# Designing a minibinder against the strand edge of an acyl-CoA thioester hydrolase

This site on a Bacteroidales acyl-CoA thioester hydrolase poses a mixed chemical problem. An exposed strand offers backbone hydrogen bonds, while the surface around it sets aromatic and aliphatic side chains close to acidic ones. A 64-residue minibinder has to accommodate them all. The structures here are modelled, so every effect on binding is a prediction, not a measurement.

Target sequence: MNPLNIPDLSLFHHSTPIQIRFNDVDVLGHVNNTVYFCFYDTGKAHYMQAVEGRTIDWQHVDAVIANIDCAFMAPILFQEKIEVLTTCSAIHDKSFRLLQIIREADTKQIKSMCESVMVHFDPASGRPTPIDPGWREAVEKFEGRVIPSEKK

Starting binder: GAILERRLLRIEMALPFTEEEKQLAKRKWEAFAKENIDKYQTKRIRIILYFPDGDEKEVIVKLN

Backbone model:
């Protein structure tokens, strides 16, 4: 993730507000960088629920994070209002890409950017499996655009 | 089922770090990988930290 290449913010139609906890920050009130991944994961979960129109079935989880590419651009302060923006940037045969931004909600200052590769898999076999065409349709309906099959 | 064999985290740091701060960051990310290796369902986590001065630090944590 190159911090100089800010994604087109008009791509984002989903926001997850984040509650910063006292234990998330150091003695200077800065959120620890590893905690940013907890915020991103929260954003992913809420995004997927919104796209699919249902709550997550924790007994039948069928996607895993295979790669994360993250840029840390500015510190997050305890008193700031933080949100995670999430969009789907590509859907391939057995995987998809999520693009995410952590920003201050009022000033729109970007704190971090993240691209994740998610692999769809069959829990019984442990093998990657094709993404359902119905799932692509749900994502494209939510995003209001055609989602590429390959990252450009 | 099978456990995925590896996970790669590519992490770009936009702020300058002293060498001491880079080593601290490396230790913090190593601890993160150890705490989360089961969550990621993988045998190995590889983390690459990229710093603005062009320096790179690598962390590898394996499931024993």
């Amino acid at each position: 993730m190159n911090p100089l290449n800010i994604p087109d913010l008009s791509l984002f139609h989903h926001s997850t507000p984040i509650q910063i906890r006292f234990n998330d920050v150091d003695v200077l009130g800065h959120v620890n960088n590893t905690v940013y991944f907890c915020f991103y994961d929260t954003g992913k979960a809420h995004y997927m629920q919104a796209v699919e129109g249902r709550t997550i079935d924790w007994q039948h989880v069928d996607a895993v994070i295979a790669n994360i590419d993250c840029a840390f651009m500015a510190p997050i302060l305890f008193q700031e209002k933080i949100e995670v923006l999430t969009t789907c940037s590509a859907i391939h045969d057995k995987s998809f890409r999520l693009l995410q931004i952590i920003r201050e909600a009022d000033t729109k200052q970007i704190k971090s950017m993240c691209e994740s590769v998610m692999v769809h898999f069959d829990p019984a076999s442990g093998r990657p499996t094709p993404i359902d065409p119905g799932w692509r349709e749900a994502v494209e309906k939510f995003e209001g655009r055609v989602i590429p099959s390959e990252k450009k | 089922g099978a456990i995925l064999e590896r996970r790669l985290l590519r992490i770009e740091m936009a702020l300058p770090f002293t060498e001491e701060e880079k080593q601290l960051a490396k230790r913090k990310w190593e601890a993160f990988a150890k705490e989360n290796i089961d969550k990621y369902q993988t045998k190995r986590i590889r983390i690459i930290l990229y710093f603005p001065d062009g320096d790179e630090k690598e962390v590898i944590v394996k499931l024993n």

The binder's first strand pairs with the backbone of target I68, C70 and F72, and its first helix lies against target N33, T34, F37 and D41. Each mutant is made from the best design so far, initially this one.

## The paired strand and its flanking helix

In L9->Q/F32->I, the original strand leucine rests on target F37 and I68, and the helix phenylalanine on target T34 and F37. All told, the mutant is predicted to bind more weakly. It has no reliable pose. Poorer hydrophobic cover for target F37 is plausible, though either swap could be responsible.

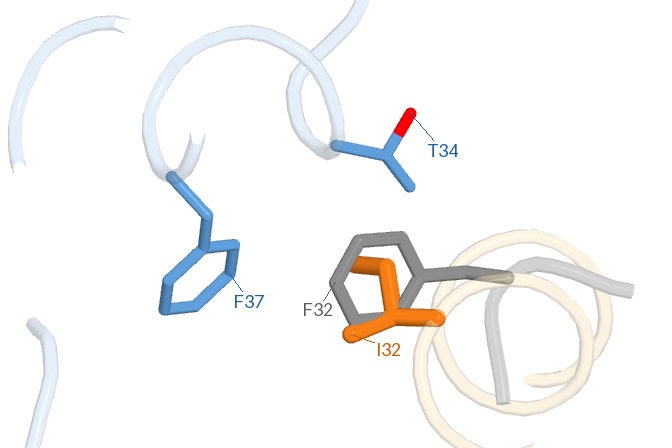
F32->I overlaid on the earlier pose, with the old side chain gray, the new one orange, and target T34 and F37 blue. Throughout, dashed lines are the polar contacts of just the one model drawn; only those that persist from model to model count as bonds in the text.

K39->R changes a helix lysine that forms a salt bridge with target D41. The computed binding is looser. Arginine keeps the charge but finds no lasting contact, suggesting that charge alone does not secure the bridge.

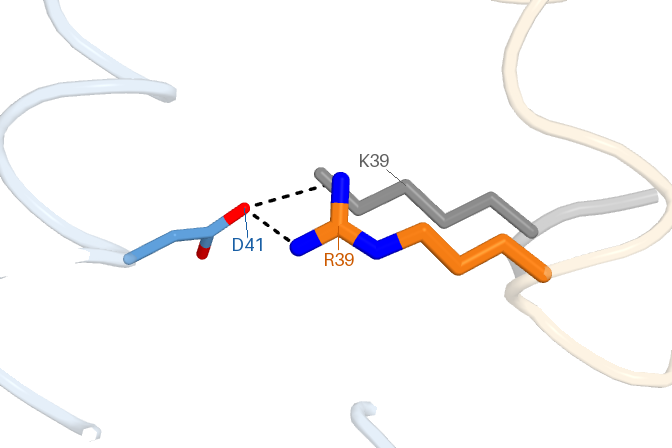
K39->R beside target D41.

G1->T/R7->Y replaces a terminal glycine that grazes target residues 124–126, and a strand arginine that lies on target I65 and A66 and hydrogen-bonds to the I65 backbone. In the modelled complex, this mutant binds far less favorably. Its placement is uncertain. The ring may fit poorly, but the two swaps cannot be separated.

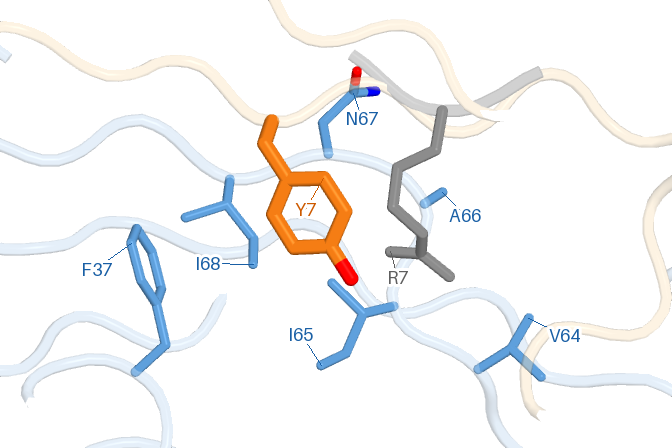
R7->Y overlaid on the earlier pose, near target F37 and V64 through I68.

F32->Q alters only the helix residue covering target T34 and F37. Following this swap, predicted binding is impaired. No clear pose emerges, but a polar amide is probably a poor substitute for a ring against another aromatic.

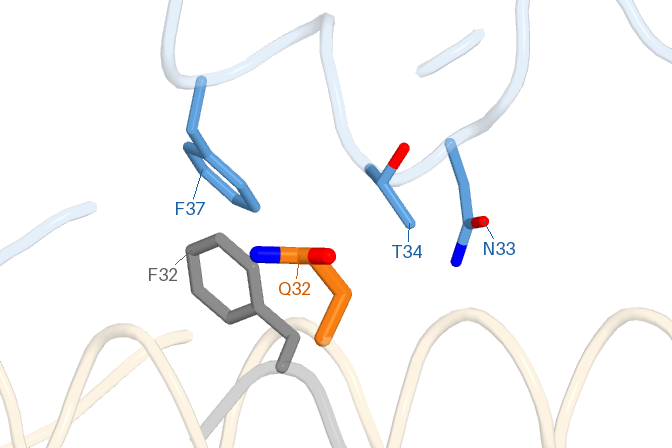
F32->Q with target N33, T34 and F37.

A2->I/R10->K changes a loop alanine that skims target S125 and G126, and a strand arginine that salt-bridges target D69 while its backbone pairs with target I68 and C70. The mutant is expected to associate less readily. With two swaps and no dependable geometry, the cause stays open.

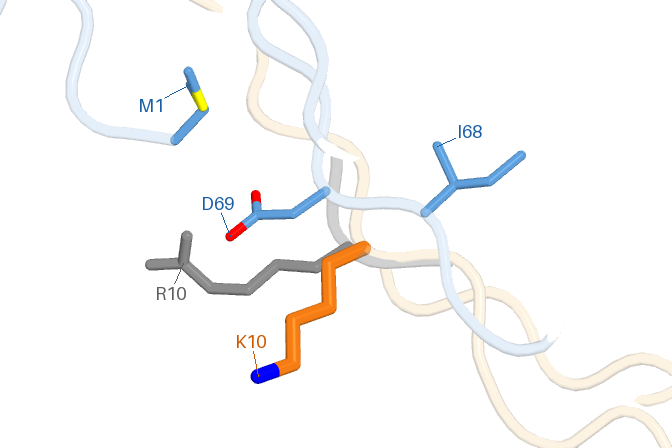
R10->K with target M1, I68 and D69.

R10->L/M13->E/K39->R alters the partners of target D69, F72 and D41, respectively. Overall, predicted binding is weaker, and the pose is unresolved. A carboxylate beside target F72 could be costly, as could losing the bridge to D69, although K39->R is already unfavorable alone in this background.

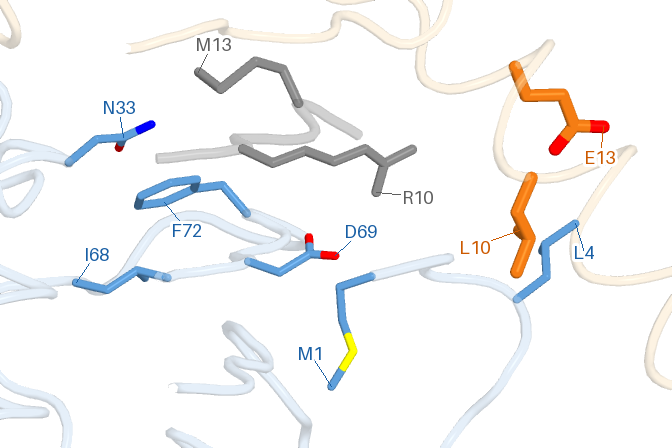
R10->L/M13->E overlaid on the earlier pose, near target N33, I68, D69 and F72.

R10->M changes just the arginine paired with target D69. Binding is computed to be far looser. There is no trustworthy pose, but methionine cannot form a salt bridge, so the starting interface may lean heavily on that one.

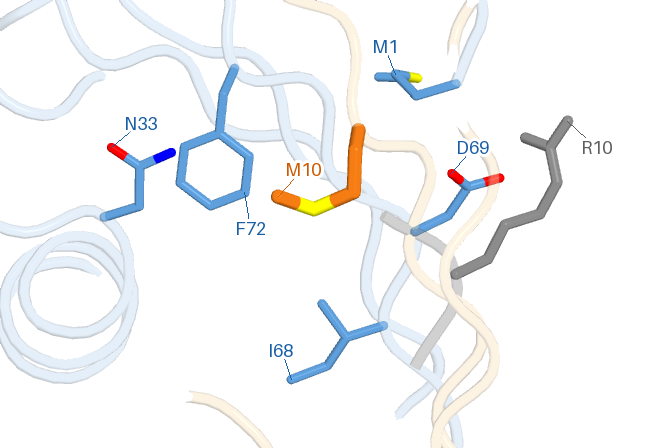
R10->M overlaid on the earlier pose, near target I68, D69 and F72.

G1->M/E12->S/W29->L changes the lightly engaged terminus, a strand glutamate touching target M1 and A71 near the like-charged D69, and a helix tryptophan spanning target N33, T34, F37 and F72. The modelled mutant binds less favorably and cannot be placed with confidence. Losing the broad indole surface may outweigh any relief of charge repulsion.

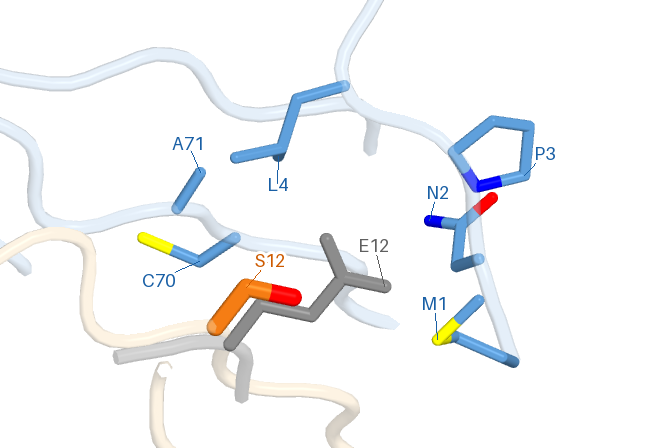
E12->S with target M1, P3, C70 and A71.

R7->L/E12->T replaces the arginine over target I65 and A66 and the glutamate near target D69. Following these swaps, predicted binding improves greatly, and this becomes the best design so far. Binder L7 lies across target I65, A66 and N67. T12 keeps the backbone pairing with target C70 and F72, touches A71 and hydrogen-bonds to the target M1 backbone.

Elsewhere, binder L4 reaches target V64, L8 pairs with target A66, and Y40 hydrogen-bonds to target D41. Leucine plausibly suits the largely nonpolar patch, while threonine favors a strand and removes a repulsive charge. Neither swap is tested alone.

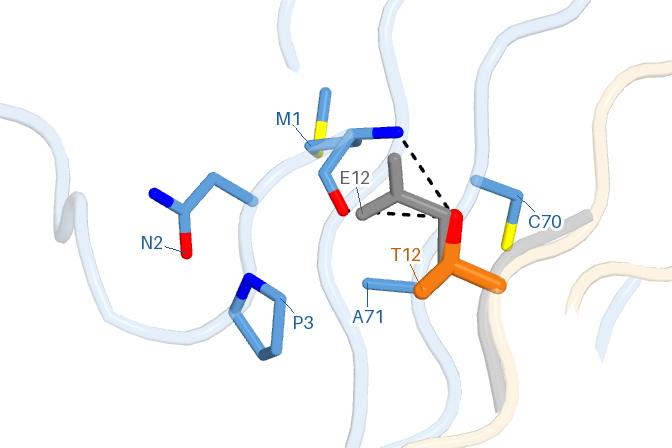
E12->T with target M1, P3, C70 and A71.

## The two faces of the binder strand

R10->L/K39->R revisits an arginine that now touches target D69 without a salt bridge, and the lysine bridging target D41. The mutant is expected to associate about as readily as the best design so far, and is not kept. L10 retains the backbone pairing and the contact with target D69, R39 bridges target D41, and binder L4 gains target V119. This interface seems less dependent on the two original side chains than the starting one.

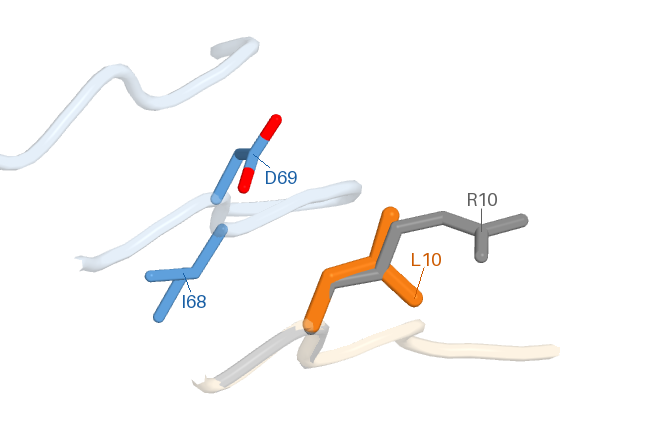
R10->L with target I68 and D69.

L8->V changes a strand residue whose backbone pairs with target A66 and I68. On balance, predicted binding is no different, and leucine stays. Both pairings persist, as makes sense for a position that engages through its main chain.

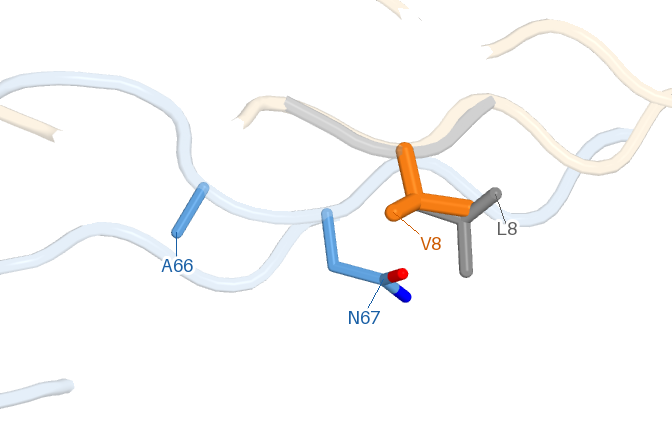
L8->V with target A66 and N67.

L9->I moves the branch point of the side chain against target F37 and I68. Computed binding is tighter, making this the best design so far. I9 touches the same residues. Binder R10 regains its bridge to target D69, while the hydrogen bonds from L8 to target A66 and Y40 to target D41 disappear. These contacts do not clearly explain the gain, which may reflect isoleucine's shape or its preference for strands.

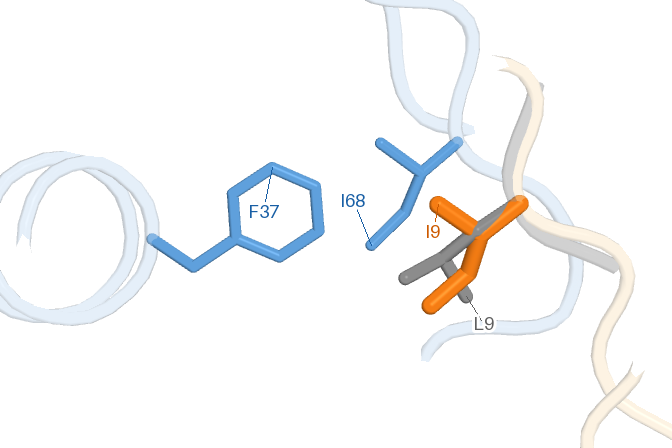
L9->I with target F37 and I68.

## The amino-terminal loop and adjoining strand

L4->R/L7->M/R10->K changes a loop leucine on target V64 and A66, the strand leucine on target I65 through N67, and the arginine bridging target D69. In the model, the mutant binds about as favorably, and is set aside. R4 keeps the loop contacts, M7 meets target I65 and I68, and K10 touches target D69 without a bridge. Binder Q41 gains contact with target V64 as I3 loses it. Small gains and losses may cancel.

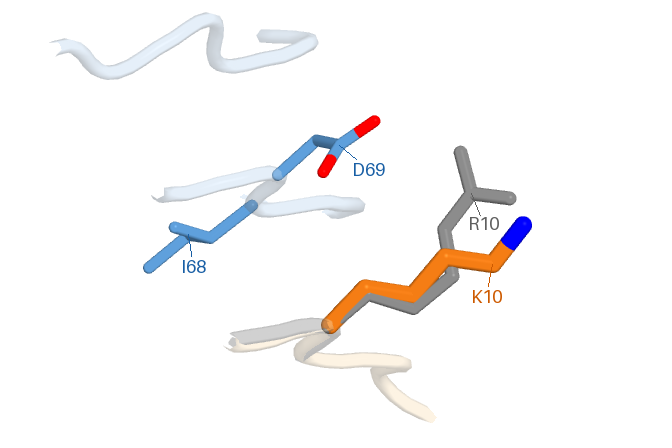
R10->K with target I68 and D69.

R6->E reverses the charge of a loop residue that only brushes target A66. Following the swap, predicted binding is essentially unchanged, so arginine remains. Glutamate is equally peripheral, which probably explains the tolerance, although binder L8 and Y40 recover their hydrogen bonds to target A66 and D41.

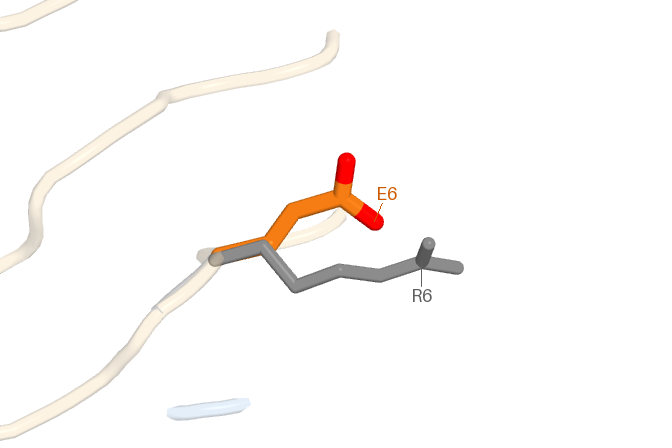
R6->E, with no target residue near enough to draw.

## Packing along the strand and helix

L7->M/M13->Y/K39->Y replaces the leucine over target I65 through N67, the strand methionine on target F72, and a helix lysine that now lacks a stable partner. The mutant is expected to associate more readily and becomes the best design so far. M7 contacts target I65, A66 and I68, Y13 rests on target F72, and Y39 hydrogen-bonds to target D41. Binder L8 again pairs with target A66, and Q41 meets target V64. Aromatic packing and the new hydrogen bonds could all help, but no single swap can be credited.

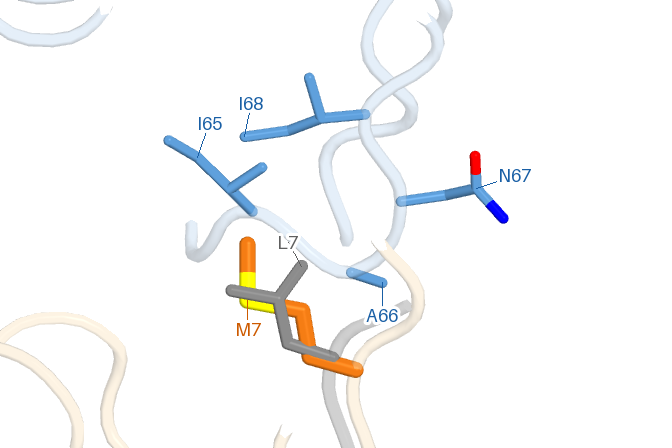
L7->M with target I65, A66, N67 and I68.

I9->M/I11->K/F32->V changes three residues around target F37, which also touch target I68, F72 and T34, respectively. Altogether, predicted binding is far weaker, with no convincing pose. Burying a lysine among aromatics while shrinking a neighbor probably disrupts the hydrophobic cluster, though each swap's share is unknown.

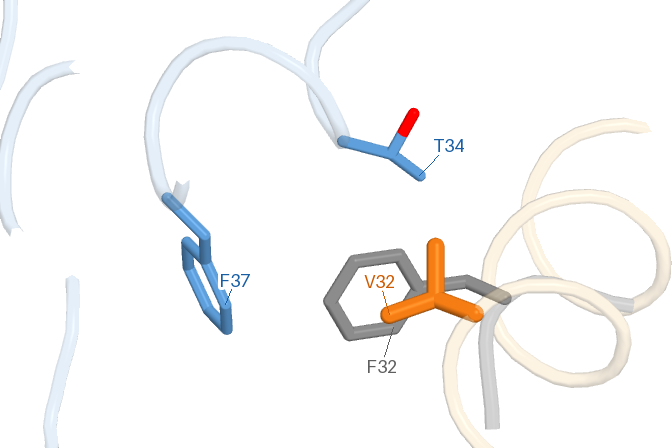
F32->V overlaid on the earlier pose, with target T34 and F37.

I3->L/M7->L/W29->M alters a loop isoleucine on target V64, F121 and G126, the methionine on target I65, A66 and I68, and the tryptophan reaching from the target helix to F72. Computed binding is about on par, and the swaps are not kept. L3 retains only target F121, L7 trades target I68 for N67, and M29 holds the target helix but loses F72. Binder I11 gains target C70, while L8 loses its pairing with target A66. Methionine apparently covers enough of the tryptophan's footprint in this combination.

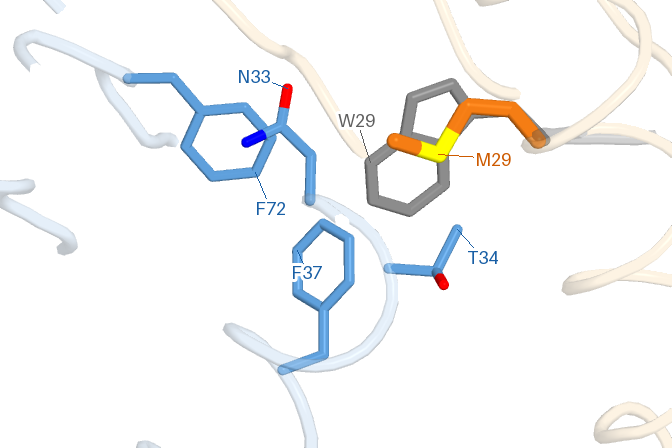
W29->M with target N33, T34, F37 and F72.

## The interface as a whole

The best design overall carries R7->M/L9->I/E12->T/M13->Y/K39->Y. It is predicted to bind far better than the start, with a confidently modelled interface.

Final binder: GAILERMLIRITYALPFTEEEKQLAKRKWEAFAKENIDYYQTKRIRIILYFPDGDEKEVIVKLN

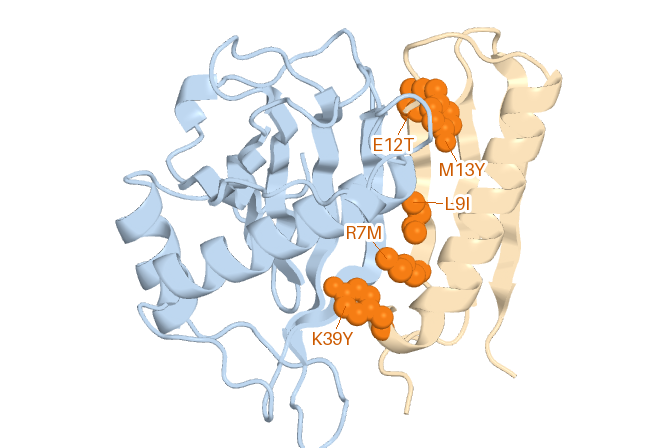
The final complex, with the target pale blue, the binder pale orange, and side chains that differ from the start as orange spheres.

The predictions favor a binder whose backbone, at positions 8, 10, 12 and 14, pairs with target A66, I68, C70 and F72. Beside that ladder, they favor hydrophobic cover for target F37 and F72, supplied by binder I9, I11, Y13, W29 and F32. Isoleucine over leucine at 9 and phenylalanine over glutamine at 32 are each supported by a single swap. Combined swaps point to leucine or methionine at 7, neutral threonine at 12, and a tyrosine at 39 that can hydrogen-bond to target D41.

Arginine is the safest choice at binder position 10, opposite target D69, although it seems to matter less in the improved designs. Positions 6 and 8 tolerate the swaps tried. The models argue against polar or charged side chains in the cluster around target F37 and, more tentatively, against tyrosine at 7 or an acid at 12 or 13.